A nanobody against a fungal helix-turn-helix protein

A binder at this site had to cover greasy side chains while accommodating the charged groups beside them. The target, a putative helix-turn-helix-domain protein from Sordariomycetes (possibly just one domain of it), presented a helical face mixing leucine, alanine and glycine with lysine and aspartate, flanked by an exposed strand. Burying nonpolar surface tends to favor association, but burying a charge without a partner is costly.

Target sequence: MATVNIYDVVIPTFEKGLKTFDHILNKAEAFAKEKGLDANATFPQARLIDDQNPLTFQVQNATKTVVVTIGRLTGTELQPFENKEQTLEDLHKRIKDTLGLLKAVDPNTVNAKANDQVTM

Starting nanobody sequence: QVQLQESGGGLVQAGGSLRLSCAASGSINDDYVTGWYRQAPGKEREFVAAITNSGRTRYADSVKGRFTISRDNAKNTVYLQMNSLKPEDTAVYYCAVFDIFEDDGGYWGQGTQVTVSS

Predicted structure:
């Protein structure tokens, strides 16, 4: 079996997920503008009927997972976010920070770590 | 559309300090991240440090505590302060700027040589 390049599996998957959250926030802002709603009163604490977790928690959890995974793949310490977002702007900023950390990941560092871990 | 110019490299004795600058020309908005990378002769390019638009930083373990990345948005410039330099820090240092939404390989400077003598 050919060796899977962990960078090529993990990083694009995370980027797609985070970009999807960014799109959702953009659509929420556009909907609020169209309907004359206050987006920040409406959406950060919004929940689906069958989903008890609000939008803020979903963004916070996804971005935390990415940062923790980057830390493990690159051999760096976890640098957690504070979970204090209250506005869509706060959530956009958190998503953009996390996408930036993903873009800066060096494939050579990730692939070297994967090869070392295979022997365990 | 974006051109990057590194400066501040040179020859320095072990234990010394240098500050690298990465000046951007052209439009850079809030959707970019800036990183420093280095390549020593016979080695692959490796990550050194990165700074996000909001100022969140990450460092390679080999430079943590010795190097500091920072940005001056008024000058459209990112800095790498390198302290306690070691001979193994000898490399060509590159800055790169990546659009966080596009997968286009980013904009790269031409590099600046840092040489640390024992």
């Amino acid at each position: 079996m050919a060796t899977v390049n962990i960078y090529d599996v993990v990083i694009p998957t995370f980027e797609k997920g985070l970009k999807t959250f960014d799109h959702i926030l953009n659509k929420a802002e556009a909907f609020a503008k169209e309907k004359g709603l206050d987006a920040n009163a409406t959406f950060p604490q919004a929940r689906l009927i069958d989903d008890q977790n609000p939008l803020t928690f979903q963004v916070q959890n996804a971005t935390k997972t990415v940062v923790v995974t980057i830390g493990r793949l690159t051999g760096t310490e976890l640098q957690p976010f504070e979970n204090k977002e209250q506005t869509l702007e706060d959530l956009h900023k958190r998503i953009k920070d996390t996408l930036g950390l993903l873009k800066a990941v060096d494939p050579n560092t990730v692939n070297a770590k994967a090869n070392d871990q295979v022997t365990m | 559309q974006v051109q990057l110019q590194e400066s501040g490299g040179g020859l320095v004795q072990a234990g010394g300090s240098l500050r690298l600058s990465c000046a951007a020309s052209g439009s850079i908005n809030d959707d970019y991240v800036t990183g420093w990378y280095r390549q020593a002769p016979g080695k692959e390019r490796e990550f050194v440090a990165a700074i996000t638009n909001s100022g969140r930083t990450r460092y390679a373990d080999s430079v943590k505590g010795r190097f500091t990345i920072s940005r001056d948005n008024a000058k459209n410039t990112v800095y790498l302060q390198m302290n306690s330099l070691k001979p193994e820090d000898t490399a060509v240092y590159y800055c790169a700027v990546f659009d966080i939404f596009e997968d286009d390989g980013g904009y790269w400077g031409q590099g600046t040589q840092v040489t640390v003598s024992s």

Nothing was tested at the bench, so all structures and effects on binding are computed predictions. Residues are numbered sequentially along each chain, without an antibody numbering scheme. Each variant carried one swap in the nanobody and was compared with the template, the best design up to that point.

Changing threonine 52 to tyrosine, in CDR2, left the modelled interaction about level. Threonine had hydrogen-bonded to target Asp97 and lain against Asp97 and Leu101, whereas the ring rested on Leu78, Gly100 and Leu101. The added nonpolar contact may have merely offset the lost bond, and threonine stayed.

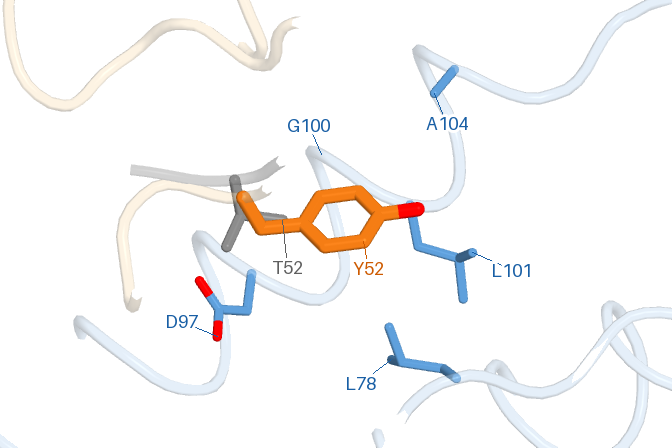
Threonine 52 to tyrosine near target Leu78, Asp97, Gly100 and Leu101, with the old side chain gray, the new one orange and target residues blue. These views use one predicted model apiece and draw its polar contacts as dashes; the discussion ignores those that don't recur across predictions.

In CDR3, phenylalanine 101 to histidine also made no real difference in silico. Phenylalanine had nestled among target Lys19, Asp22, Lys96 and Leu99, its backbone hydrogen-bonded to Lys19. Histidine held no lasting contact, but the nanobody shifted and made new ones through Phe47, Arg56 and Arg58, perhaps compensating. The swap was not kept.

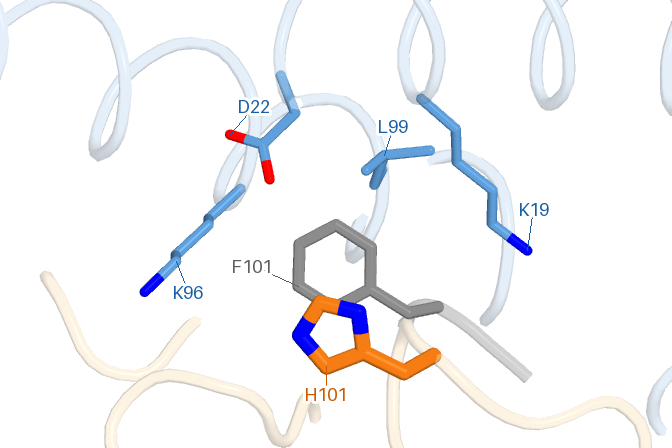
Phenylalanine 101 to histidine, with target Lys19, Asp22, Lys96 and Leu99.

The variant taking valine 33 to tyrosine, in CDR1, underperformed by a wide margin in silico. Valine had sat against target Gly100, where the absence of a side chain lets a partner come close to the helix. With tyrosine, no reliable binding arrangement emerged, suggesting that the ring was too large for the space.

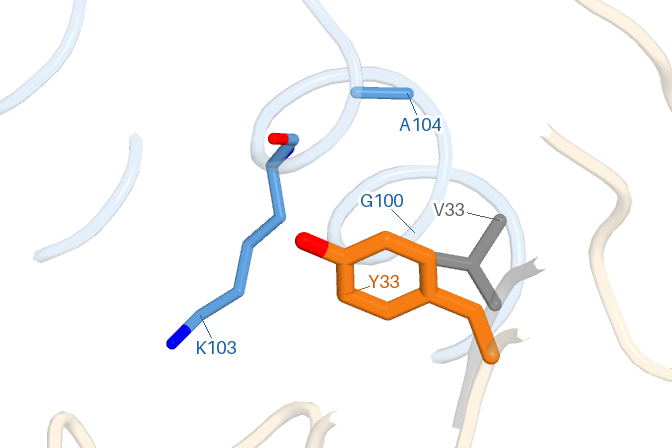
Valine 33 to tyrosine, with target Gly100, Lys103 and Ala104.

With phenylalanine 101 to proline, the modelled interaction got weaker. The contacts with target Lys19, Asp22, Lys96 and Leu99 gave way to a glancing touch on Lys103. Proline lacks both an aromatic ring and a backbone NH, and its rigidity may also have distorted the loop.

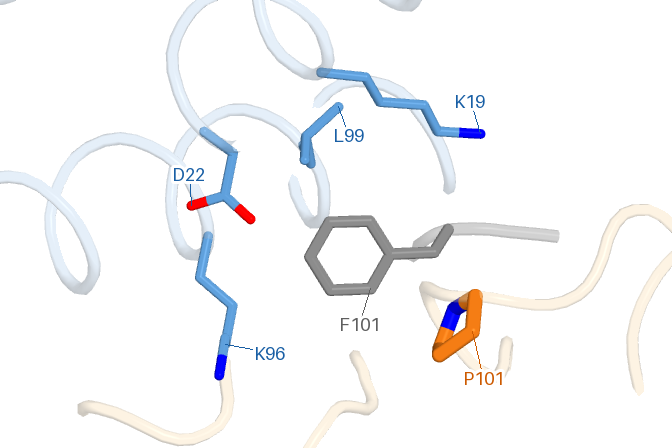
Phenylalanine 101 to proline, with target Lys19, Asp22, Lys96 and Leu99.

Lengthening aspartate 31 to glutamate, in CDR1, had no appreciable effect on predicted binding. Both acids formed a salt bridge with target Lys96, whose flexible side chain could presumably accommodate either length. Aspartate was retained.

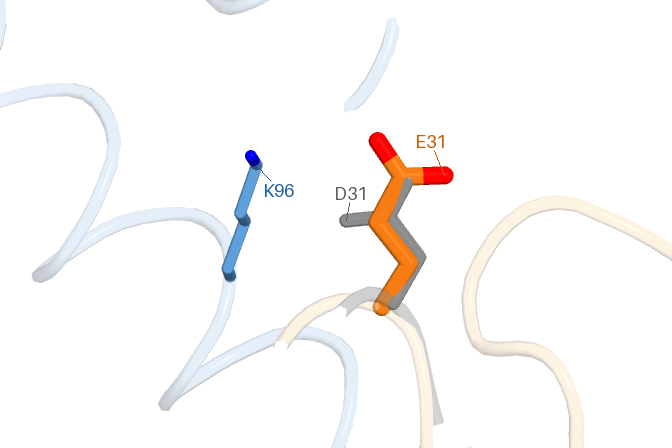
Aspartate 31 to glutamate, with target Lys96.

The swap of isoleucine 100 to alanine, in CDR3, outperformed the template in silico. Isoleucine had pressed on target Lys96 and Leu99. Alanine kept the Leu99 contact and gained a backbone hydrogen bond to Lys103. The nanobody also shifted, bringing its Asp31 against Lys96 and its framework Tyr37 against target Ala104 and Val110. Removing bulk seemed to let the surfaces settle together, and this variant became the template.

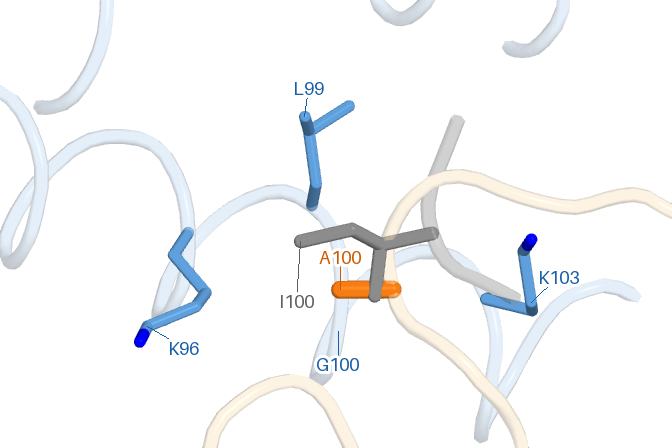
Isoleucine 100 to alanine, with target Lys96, Leu99, Gly100 and Lys103.

Next door, aspartate 99 to glutamine made the modelled interaction weaker. The aspartate's backbone had hydrogen-bonded to target Lys103, which glutamine only brushed, and the nanobody's Tyr37 and Phe47 lost their packing against the target. Since the original bond came from the main chain, the acid may have acted indirectly, by shaping CDR3.

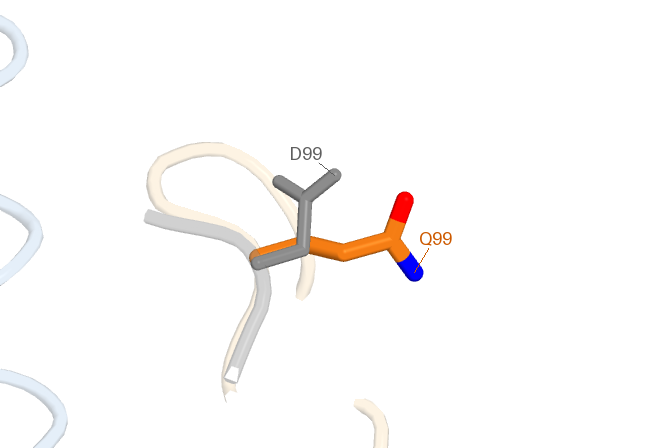
Aspartate 99 to glutamine, with no target residue close enough to be drawn.

Further along CDR3, aspartate 104 to tyrosine performed on a par with the template in silico and was set aside. Neither side chain kept steady contact with the target. The neighboring nanobody Asp103 lost its salt bridge to target Lys103, at no evident net cost.

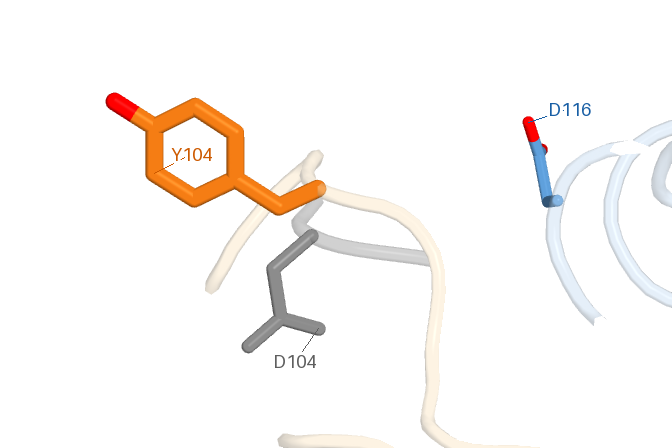
Aspartate 104 to tyrosine, with target Asp116.

Phenylalanine 101 to leucine underperformed in silico. Leucine only grazed target Lys19, Lys96, Leu99 and Lys103, losing the ring's close packing and the backbone bond to Lys19. Nonpolar character alone was apparently insufficient. The tolerance of histidine but not proline or leucine hinted at a preference for a flat ring.

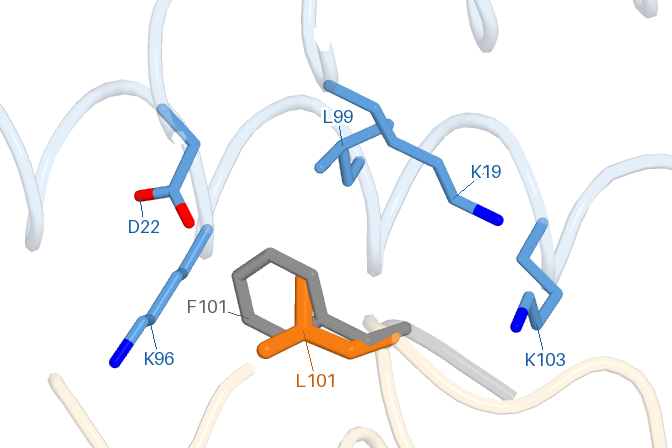
Phenylalanine 101 to leucine, with target Lys19, Asp22, Lys96, Leu99 and Lys103.

The modelled interaction also got weaker with aspartate 99 to serine. As with glutamine, the backbone bond to target Lys103 dwindled to a light touch, and the same framework packing disappeared. Similar results from a longer and a shorter neutral residue suggested that the carboxylate itself mattered.

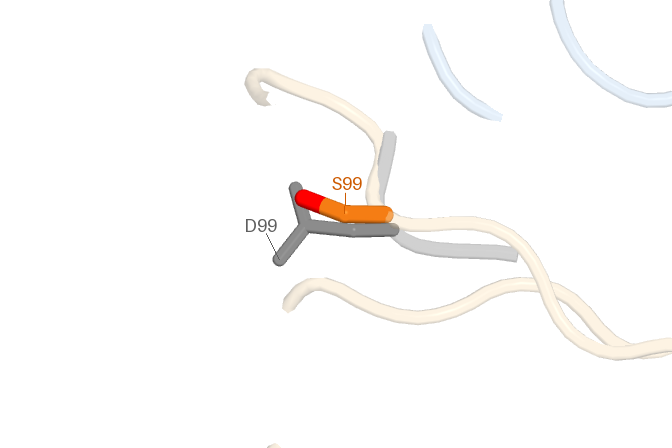
Aspartate 99 to serine, with no target residue near enough to show.

When the swap was aspartate 31 to tyrosine, the modelled interaction became much weaker. Tyrosine still lay against target Lys96 but could not form the salt bridge, and the nanobody's Arg56 and Thr57 lost contacts too. Given that glutamate had been tolerated, negative charge was the likely requirement.

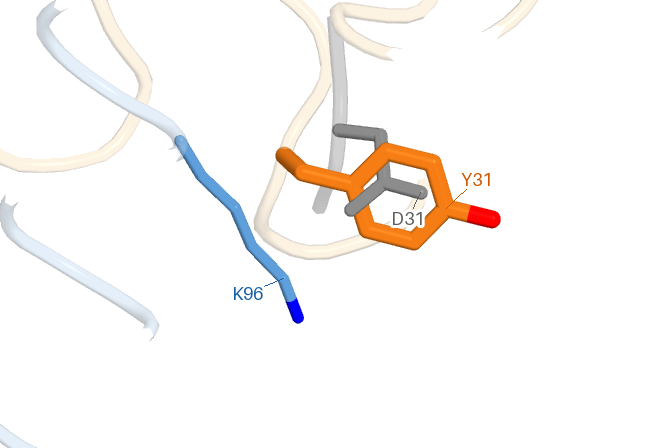
Aspartate 31 to tyrosine, with target Lys96.

The adjacent swap, aspartate 30 to tyrosine, underperformed in silico. Aspartate had only skimmed target Lys96, and tyrosine found no stable partner, while the nanobody's Tyr37 and Phe47 lost packing. An acid near the lysine may have helped electrostatically, although so faint a contact left the cause uncertain.

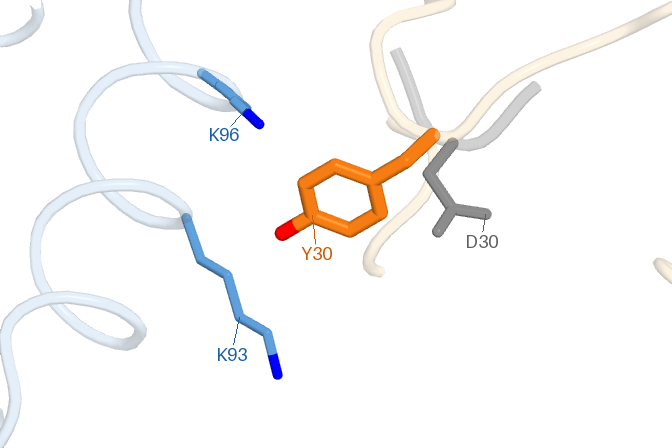
Aspartate 30 to tyrosine, with target Lys93 and Lys96.

Valine 33 to threonine left predicted binding essentially unchanged, and valine remained. The similarly shaped threonine sat on target Gly100 just as valine had, so size seemed to matter more than polarity. The Tyr37 and Phe47 packing vanished here as well, a warning against blaming that loss alone for the setbacks at positions 30 and 99.

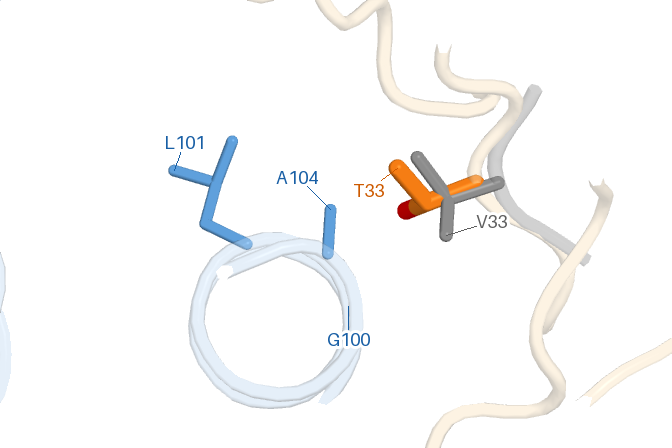
Valine 33 to threonine, with target Gly100, Leu101 and Ala104.

In CDR2, arginine 58 to methionine made the modelled interaction stronger. Arginine had lain across target Thr76, Leu78, Leu101 and Val105, hydrogen-bonding to Thr76 and the Leu101 backbone. Methionine gave up those bonds but covered the same residues, and the nanobody's Arg56 gained contact with Leu78. A flexible, uncharged chain probably suited this largely nonpolar patch because it avoided the cost of stripping water from a charge. The swap joined Ala100 in the template.

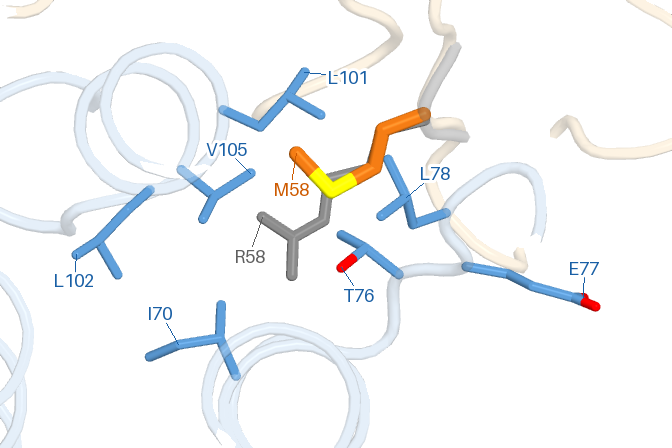
Arginine 58 to methionine, with target Thr76, Leu78, Leu101 and Val105.

Serine 54 to leucine, also in CDR2, underperformed in silico. Serine had hydrogen-bonded to target Asp97 through its hydroxyl. Leucine leaned on that acid and bonded to it only through the backbone, while the nanobody's Asp30, Arg56 and Thr57 each lost a contact. Hydrocarbon was presumably a poorer partner for the carboxylate.

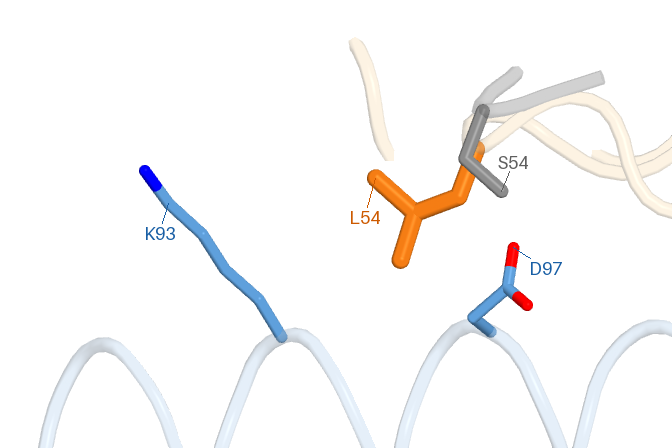
Serine 54 to leucine, with target Lys93 and Asp97 and the old binder laid onto the new pose.

With phenylalanine 101 to tyrosine, the modelled interaction held steady. The ring still rested on target Lys96 and Leu99, and a hydrogen bond to Asp22 appeared as the backbone bond to Lys19 was lost. This fitted a preference for aromatic residues but gave no advantage, so phenylalanine stayed.

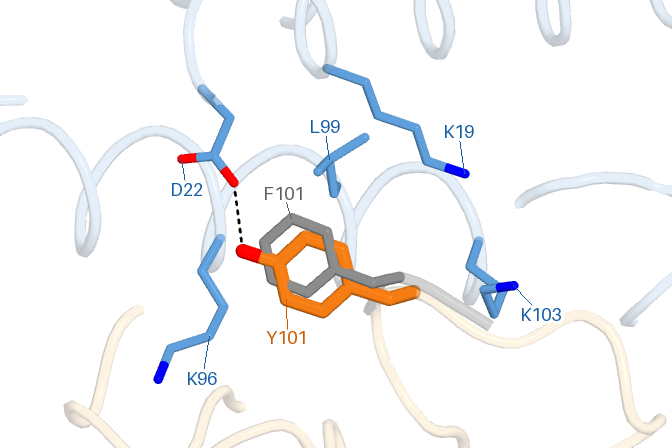
Phenylalanine 101 to tyrosine, with target Lys19, Asp22, Lys96 and Leu99.

Threonine 52 to phenylalanine outperformed the template in silico and was carried forward. The hydrogen bond to target Asp97 was lost, but the ring spread across Leu78, Asp97, Gly100 and Leu101, apparently more than repaying it. Tyrosine had reached much the same patch without benefit. Its hydroxyl may have been awkward to bury, but it had been tried before Ala100 and Met58 were present, so the difference could also reflect the template.

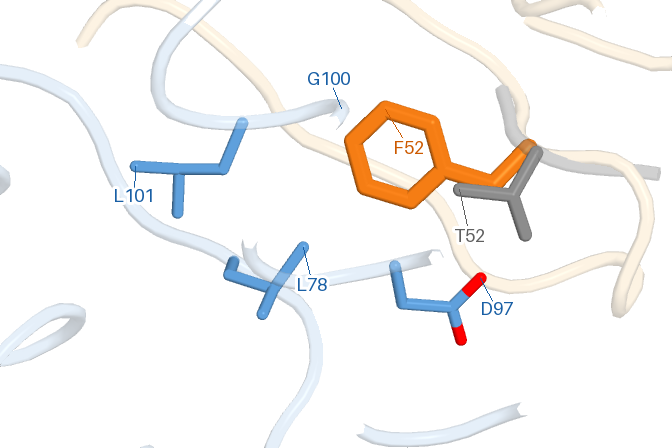
Threonine 52 to phenylalanine, with target Leu78, Asp97, Gly100 and Leu101.

Trimming serine 54 to alanine made the modelled interaction far weaker. The bond to target Asp97 disappeared with nothing in its place, as did backbone bonds from the nanobody's Asp30 and Phe101 to the target. Together with the leucine result, this pointed to the hydroxyl as an anchor, perhaps more important once Phe52 could no longer bond to the same acid.

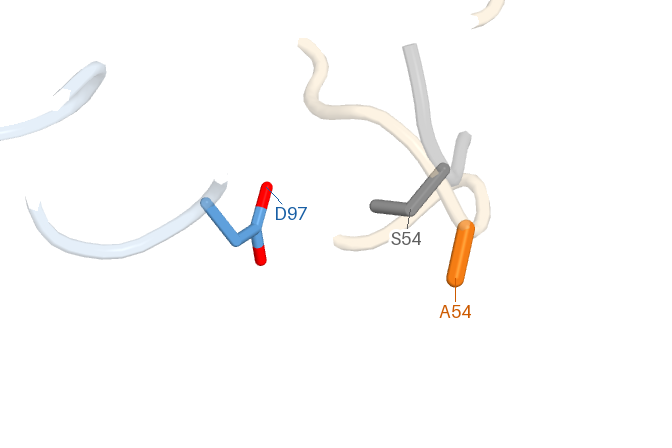
Serine 54 to alanine, with target Asp97.

Glycine 106 to arginine, in CDR3, matched the template in silico and was not adopted. Glycine had scarcely reached target Ala114. Arginine lay against Lys103 and Thr109 and hydrogen-bonded to the latter, but repulsion from the nearby lysine may have cancelled the gain.

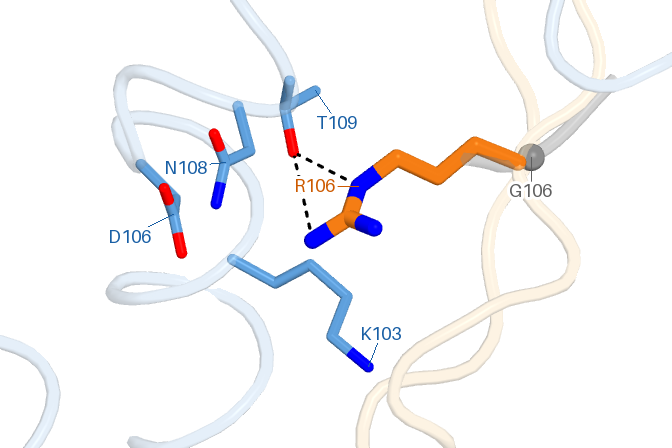
Glycine 106 to arginine, with target Lys103, Asp106, Asn108 and Thr109.

The best design overall combined isoleucine 100 to alanine, arginine 58 to methionine and threonine 52 to phenylalanine. It far outperformed the starting nanobody in silico, and its interface was predicted with confidence.

Final nanobody sequence: QVQLQESGGGLVQAGGSLRLSCAASGSINDDYVTGWYRQAPGKEREFVAAIFNSGRTMYADSVKGRFTISRDNAKNTVYLQMNSLKPEDTAVYYCAVFDAFEDDGGYWGQGTQVTVSS

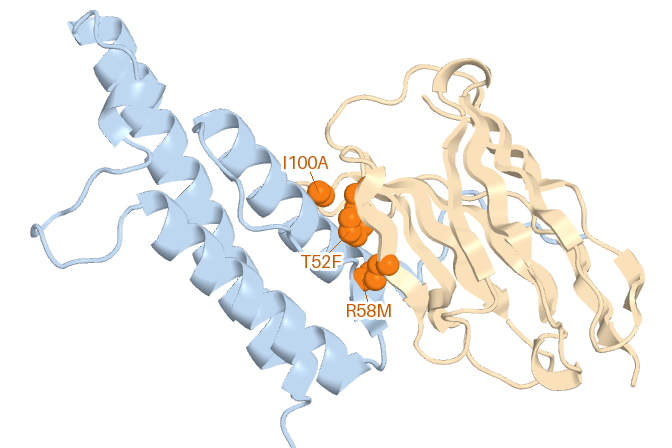
The whole final complex, with the target pale blue, the nanobody pale orange and side chains that differ from the start as orange spheres.

The predictions favored a binder that covered the target's Leu78 and Leu101 with uncharged, nonpolar side chains, here Phe52 and Met58, while giving the nearby charges suitable partners: a hydroxyl at nanobody position 54 for target Asp97, and an acid at position 31 for target Lys96. They also favored small residues at nanobody positions 33 and 100, an aromatic ring at 101, and the original aspartates at 30 and 99. Around these, the nanobody's Arg56, Thr57 and Tyr59 hydrogen-bonded along the target's strand edge and adjoining loop, and Tyr37 and Phe47 met the helix, although none of these was varied. The changes to avoid, by the same predictions, were a bulky ring opposite target Gly100 at position 33, a nonaromatic residue at 101, and any swap that removed the hydroxyl at 54 or the acids at 30, 31 and 99.